Side-chain swaps in a minibinder against a Rieske protein

The target was a Rieske (2Fe-2S) protein, a member of a family of iron-sulfur electron carriers.

Target sequence: MEMEIASTKDIDQGEMLGVEKNGKAIMIANINGTFHAIGSVCTHMGCDLSEGTLTGDRVQCRCHGSVFNVKTGEVVSGPAERPEPSYSLRIDGDKILADL

Starting 84-residue minibinder: SRRLEKELRHYIRFYNFTKRHYFRLKAIYAERLKNLGKAEDREQAARKLRRLKAKLARFKEDLAEKKAEIERLKRRVAAARAQD

Modelled complex:
Amino acid sequence: MEMEIASTKDIDQGEMLGVEKNGKAIMIANINGTFHAIGSVCTHMGCDLSEGTLTGDRVQCRCHGSVFNVKTGEVVSGPAERPEPSYSLRIDGDKILADL
Amino acid sequence: SRRLEKELRHYIRFYNFTKRHYFRLKAIYAERLKNLGKAEDREQAARKLRRLKAKLARFKEDLAEKKAEIERLKRRVAAARAQD
Repeated sequence: MEMEIASTKDIDQGEMLGVEKNGKAIMIANINGTFHAIGSVCTHMGCDLSEGTLTGDRVQCRCHGSVFNVKTGEVVSGPAERPEPSYSLRIDGDKILADL
Repeated sequence: SRRLEKELRHYIRFYNFTKRHYFRLKAIYAERLKNLGKAEDREQAARKLRRLKAKLARFKEDLAEKKAEIERLKRRVAAARAQD
């Protein structure tokens, strides 16, 4: 089911935003004007990835320093071992839509 | 001991990375606050500033916690070395 999860106006370049939609915790990153979304619950200990550090296409979890690729959800560096789900986005005007 | 030393190096890098990012965001916050009156949508700009300010507060707390973790790891490394 495709639904609006955020507005592009709320996420400046180089920033990210955490949302909860359809029971899923999702972080949305703006990387040079292109938006990407992955699960926001760090697979190591459950910390909120949207409260971490975004650099380029990578997010570092604030708790233990696991690094994930925000385009794919893959683990770049542990201690996390499992990837995050990745969500395809569609931009319609200012709306960020995801199929959840 | 080698594992502990690797873990210590990881947390030192993590701390330093977090610290650099914190100061970068702090500078961004100061600049955006200075220019708030010039914003096209002033109410939205204010909301974004409040979010950024909250994020800065959390990072500051994180840095203090990580520094304490590093000090604990240093003591463990020292103890492990004393047994060699």

The site on the target comprised an acidic patch (Asp10, Asp12 and Glu15), a loop and strand from Ser50 to Thr55, and the stretch from Gln60 to Gly65. The binder faced it with two helices. All structures and effects on binding described here came from computation, not experiment. Each trial altered the parent sequence, the best design up to that point, and swaps were carried forward only where stated.

With Y11L, the predicted association with the target seemed to hold. Tyr11, on the binder's first helix, had only grazed target His64, so little was lost when leucine made no lasting contact.

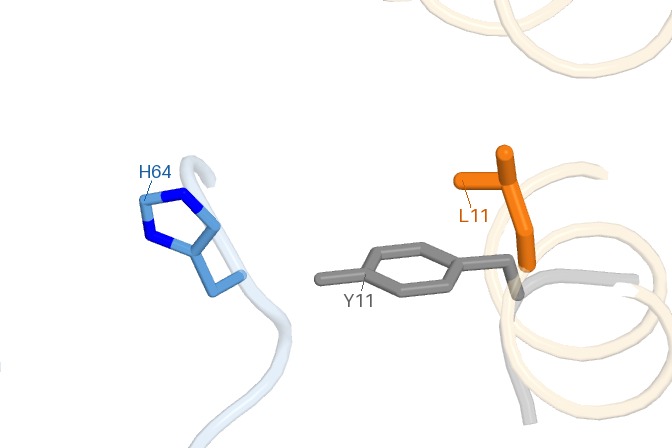
Y11L near target His64, with the old side chain gray, the new one orange and target residues blue. The close-ups each come from a single predicted structure, whose polar contacts are dashed; the text follows the consensus of the predictions, so the two can differ.

The modelled interface after R51M was plausibly less stable. On the binder's second helix, Arg51 had hydrogen-bonded to the backbone of target Asp10 and rested against target Leu17. The variant could not be placed reliably, perhaps because methionine offers the acidic patch neither charge nor a hydrogen-bond donor.

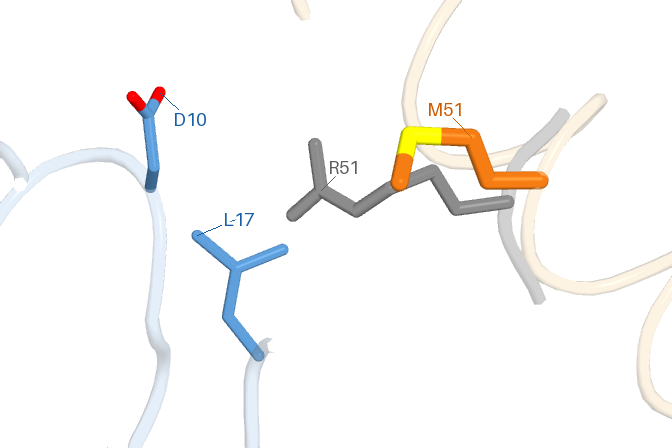
R51M with target Asp10 and Leu17.

H21Q was predicted to leave binding essentially untouched. Glutamine lay against target Thr53 as histidine had, one midsized polar side chain standing in for another.

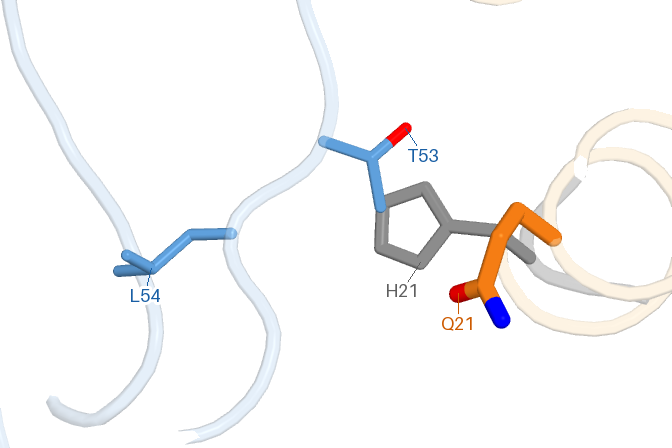
H21Q with target Thr53 and Leu54.

The binder was next altered by R32K+D62T. Its computed grip stayed about as it was. Lysine preserved arginine's salt bridges to target Asp12 and Glu15. Threonine gave up aspartate's bridge to target Arg62, suggesting that this pairing was dispensable or offset by nearby contact shifts.

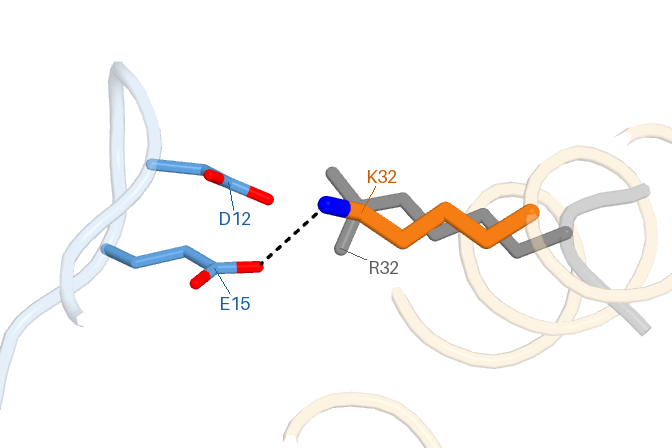
R32K with target Asp12 and Glu15.

With H21Y+D62N, the predicted association seemed to improve greatly, and both swaps entered the parent sequence. Tyrosine kept histidine's contact with target Thr53 and also reached target Leu54, hydrogen-bonding to its backbone. Asparagine exchanged the salt bridge to target Arg62 for a bond to that residue's backbone. Such bonds may have seated both helices more precisely, although neither swap could be credited alone.

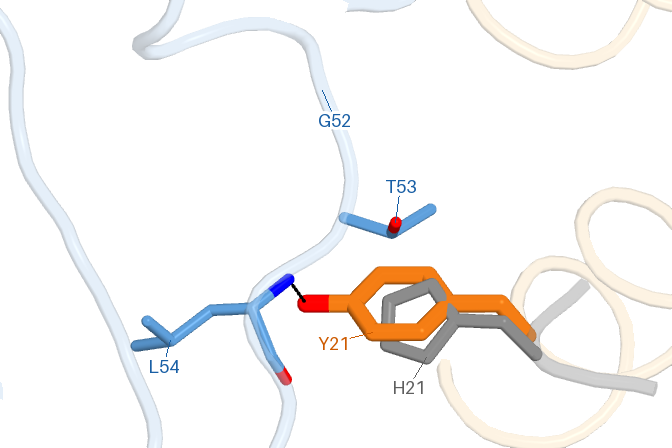
H21Y with target Gly52, Thr53 and Leu54.

The modelled interface after Y11V+N62W was plausibly as stable as before. Valine lost tyrosine's faint contacts with target Cys63 and His64. Tryptophan, also a hydrogen-bond donor, retained asparagine's bond to the backbone of target Arg62 and leaned against that residue.

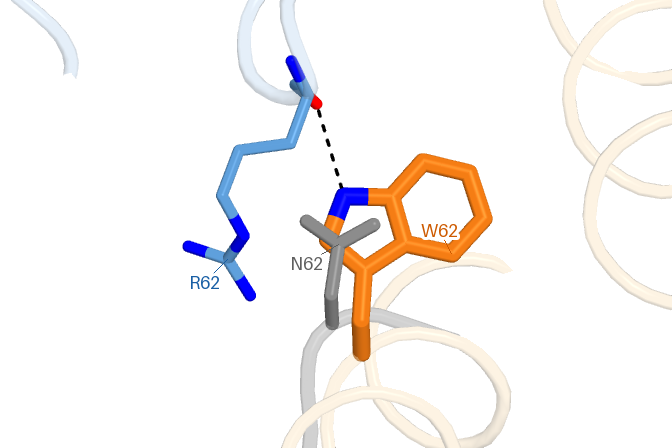
N62W with target Arg62.

E43A was expected to leave binding about the same. Neither glutamate nor alanine engaged the target from this position on the second helix.

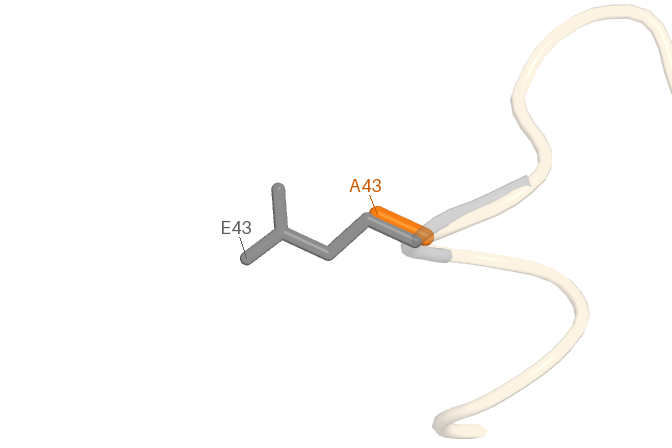
E43A, with no target residue close enough to draw.

The binder was then altered by K55L. Its computed grip loosened sharply. Lysine had donated a hydrogen bond to the backbone of target Ser50, which a leucine side chain cannot do. That loss may explain why no dependable binding arrangement emerged.

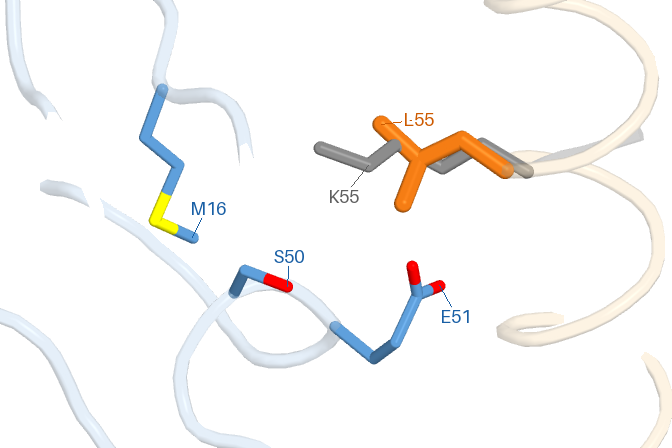
K55L laid onto the earlier design's pose, with target Met16, Ser50 and Glu51.

With F14Y+K55Q, the predicted association seemed to deteriorate badly, and the binder's placement became uncertain. Binder Phe14 had nestled against target Gln60 and Arg62 through Gly65, where an added hydroxyl might fit poorly. Glutamine, shorter than lysine and uncharged, might have missed target Ser50. Either swap could have been responsible.

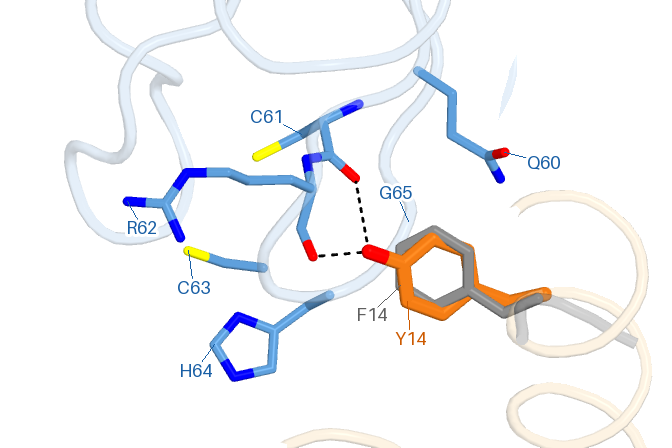
F14Y with target Gln60 through Gly65.

The modelled interface after R58K+E65K was plausibly just as stable. Binder Lys58 maintained arginine's packing and salt bridge with target Glu51, suggesting that either positive residue served. Binder Glu65 had merely brushed target Arg62, and its replacement made no lasting contact.

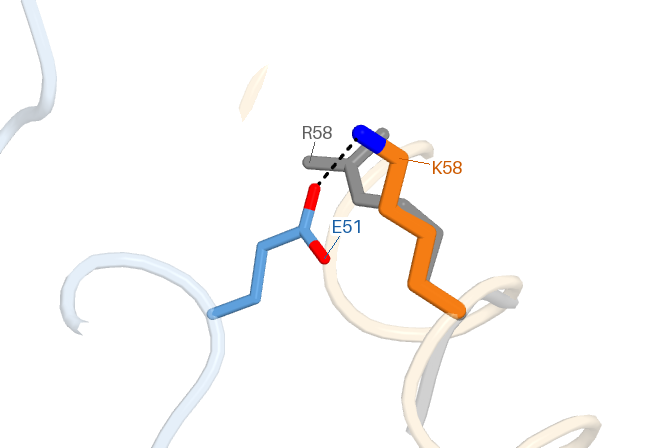
R58K with target Glu51.

I28K was predicted to improve binding, and it joined the parent sequence. Isoleucine had made no steady contact from the first helix, whereas lysine formed a salt bridge with target Glu15. A long, positive side chain apparently put an idle position to work beside the acidic patch.

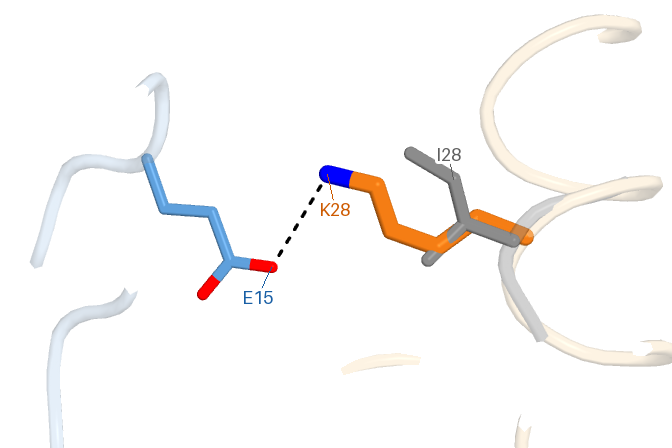
I28K with target Glu15.

The binder was altered by Y21V+R51A. Its computed grip loosened greatly, with no trustworthy placement. Valine was probably too short to reproduce tyrosine's bond to the backbone of target Leu54, and alanine could not keep arginine's salt bridge, by then formed with target Asp10. The two effects could not be separated.

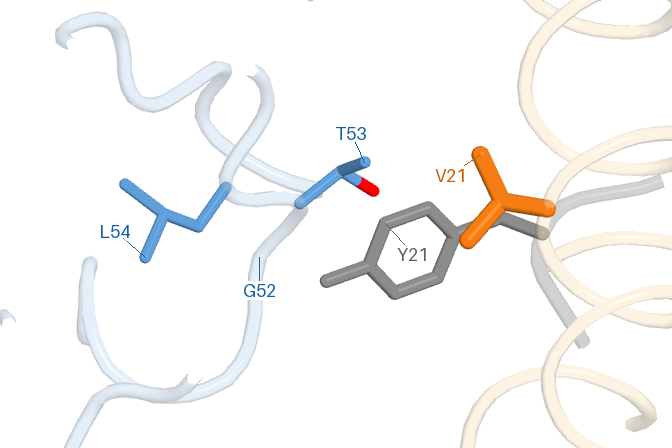
Y21V with target Gly52, Thr53 and Leu54.

With R13D, the predicted association seemed to hold. Neither side chain engaged the target from the first helix, which probably explains why even a charge reversal was tolerated.

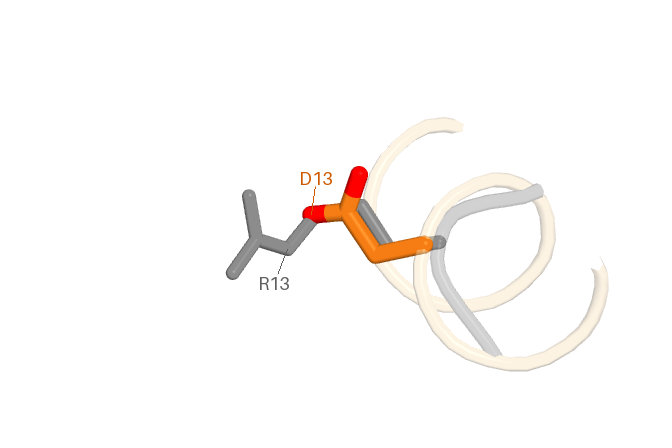
R13D, with no target residue close enough to draw.

The modelled interface after R32N+N62Q was plausibly far less stable. Binder Asn32 lost arginine's salt bridges to target Asp12 and Glu15. Binder Gln62 still touched target Arg62, but its backbone partner became target Glu51. Since lysine had been tolerated at position 32, lost charge was a likely cause, though this trial did not isolate it.

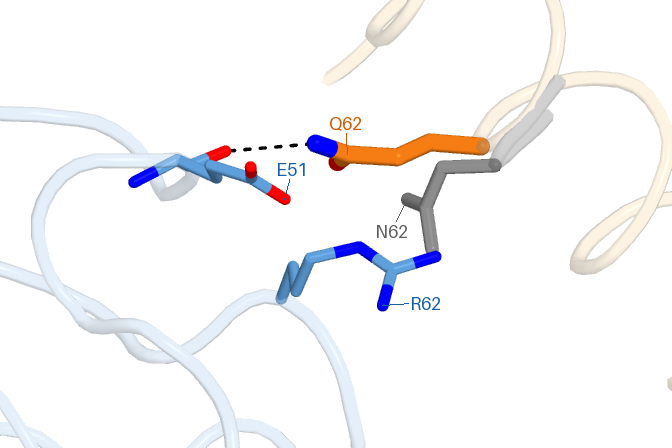
N62Q with target Glu51 and Arg62.

K66W was predicted to compromise binding severely. Lysine had bonded to the backbone of target Arg62; tryptophan bonded to that of target Cys63 and lay against Cys63 and His64. These local contacts did not explain the decline. Removing a positive charge may have mattered, as may the loss of the distant bridge between binder Arg51 and target Asp10.

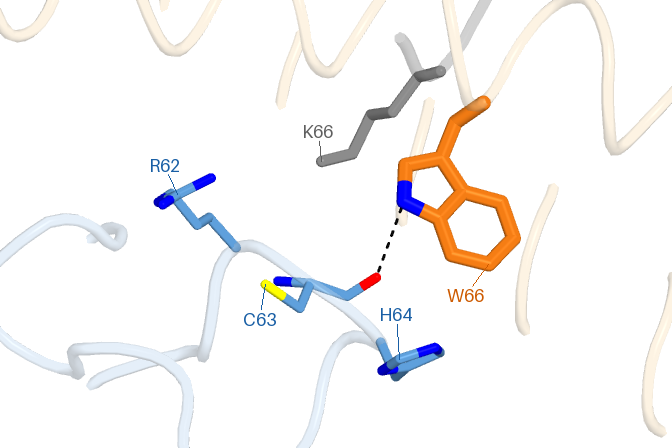
K66W with target Arg62, Cys63 and His64.

The binder was altered by F14L+Y21H. Its computed grip became much looser. Leucine kept phenylalanine's contacts with target Gln60, His64 and Gly65 but missed Arg62 and Cys63. Histidine bonded to target Thr55 in place of the Leu54 backbone. Both smaller side chains may have fitted the surface less well.

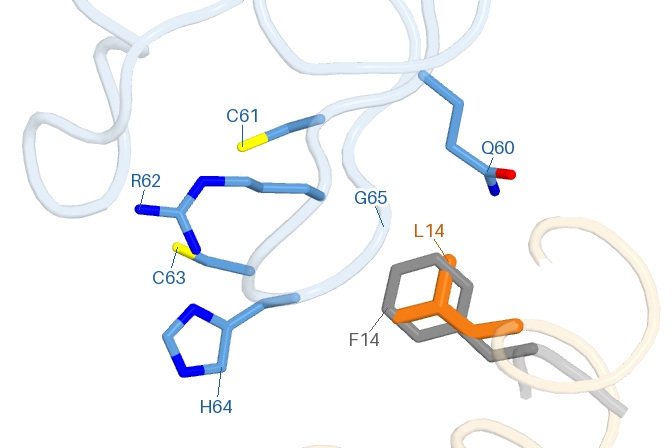
F14L with target Gln60 through Gly65.

With Q44L+K66R, the predicted association seemed to improve, and the pair entered the parent sequence. Glutamine had rested on target Lys9, whereas leucine only skimmed Lys9 and Asp10. Arginine, with its branched head of donors, bonded to the backbone of target Cys63 as well as Arg62. Binder Arg47 also gained a salt bridge to target Asp10, so the benefit could have arisen at either end of the site.

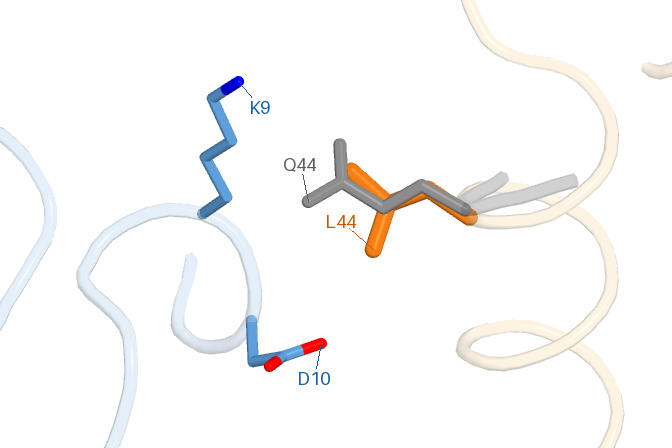
Q44L with target Lys9 and Asp10.

The modelled interface after R42P+F59M was plausibly as stable as before. Binder position 42 stayed clear of the target, while methionine touched target Thr53 more lightly than phenylalanine had. Proline often disrupts helices, but no clear penalty appeared here.

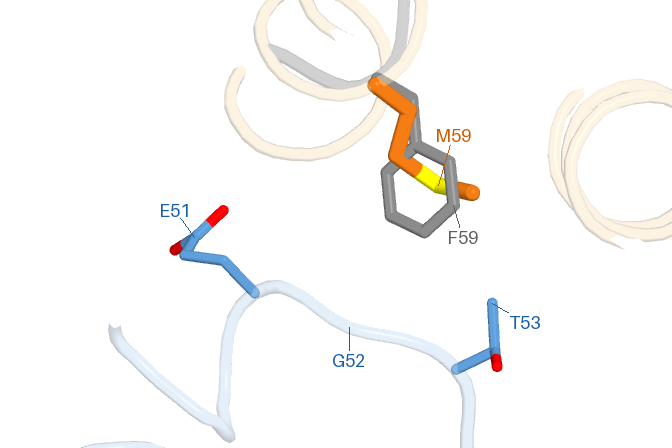
F59M with target Glu51, Gly52 and Thr53.

Y11S+Y21L was predicted to compromise binding heavily, and the variant could not be positioned with confidence. Binder Tyr11 had by then settled against target His64, while binder Tyr21 held target Thr53 and the Leu54 backbone. Earlier tolerance at position 11 pointed toward the loss of Tyr21's ring and hydroxyl, although serine might have contributed.

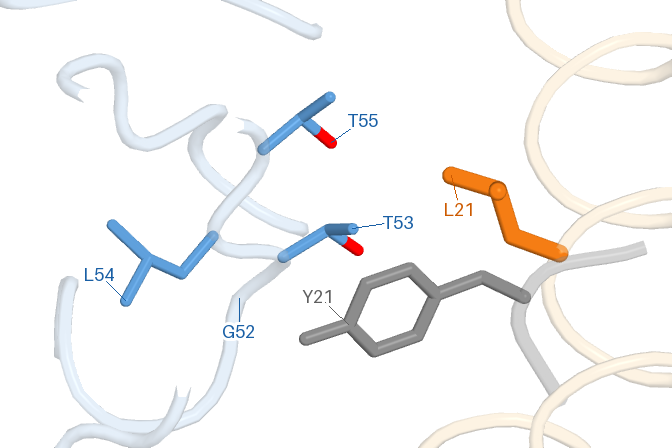
Y21L with target Gly52 through Thr55.

The best design overall carried H21Y+I28K+Q44L+D62N+K66R. Its interface was modelled with confidence, and its predicted binding was far better than that of the starting design.

Final sequence: SRRLEKELRHYIRFYNFTKRYYFRLKAKYAERLKNLGKAEDRELAARKLRRLKAKLARFKENLAERKAEIERLKRRVAAARAQD

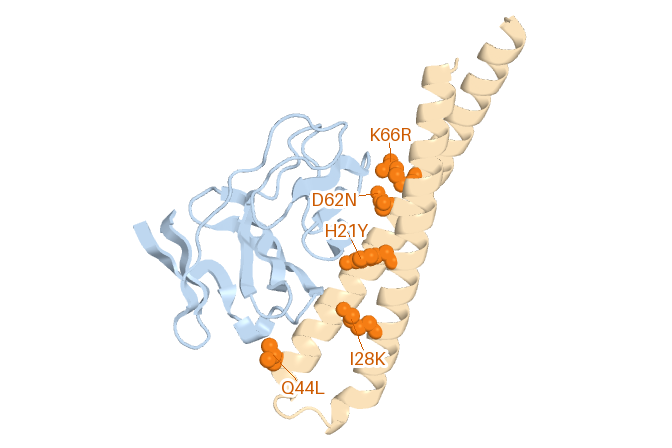
The final complex, with the target pale blue, the binder pale orange and side chains that differ from the start as orange spheres.

Taken together, the predictions favored two aromatic anchors on the binder's first helix: Phe14 across target Gln60 and the Arg62 to Gly65 loop, and Tyr21 against target Thr53, bonded to the Leu54 backbone. They favored long, positive side chains at binder positions 28, 32, 47, 48 and 51 facing the acidic patch, and at 58 facing target Glu51, although 47 and 48 were never varied. The target's loop backbones were best met by hydrogen-bond donors, namely binder Lys55, Asn62 and Arg66.

The predictions disfavored hydrophobic replacements at binder positions 51, 55 and 66 and, on the evidence of paired swaps, shrinking the aromatic anchors or removing the charge at 32. Binder positions 13, 42, 43 and 65, with little or no target contact, tolerated the swaps tried.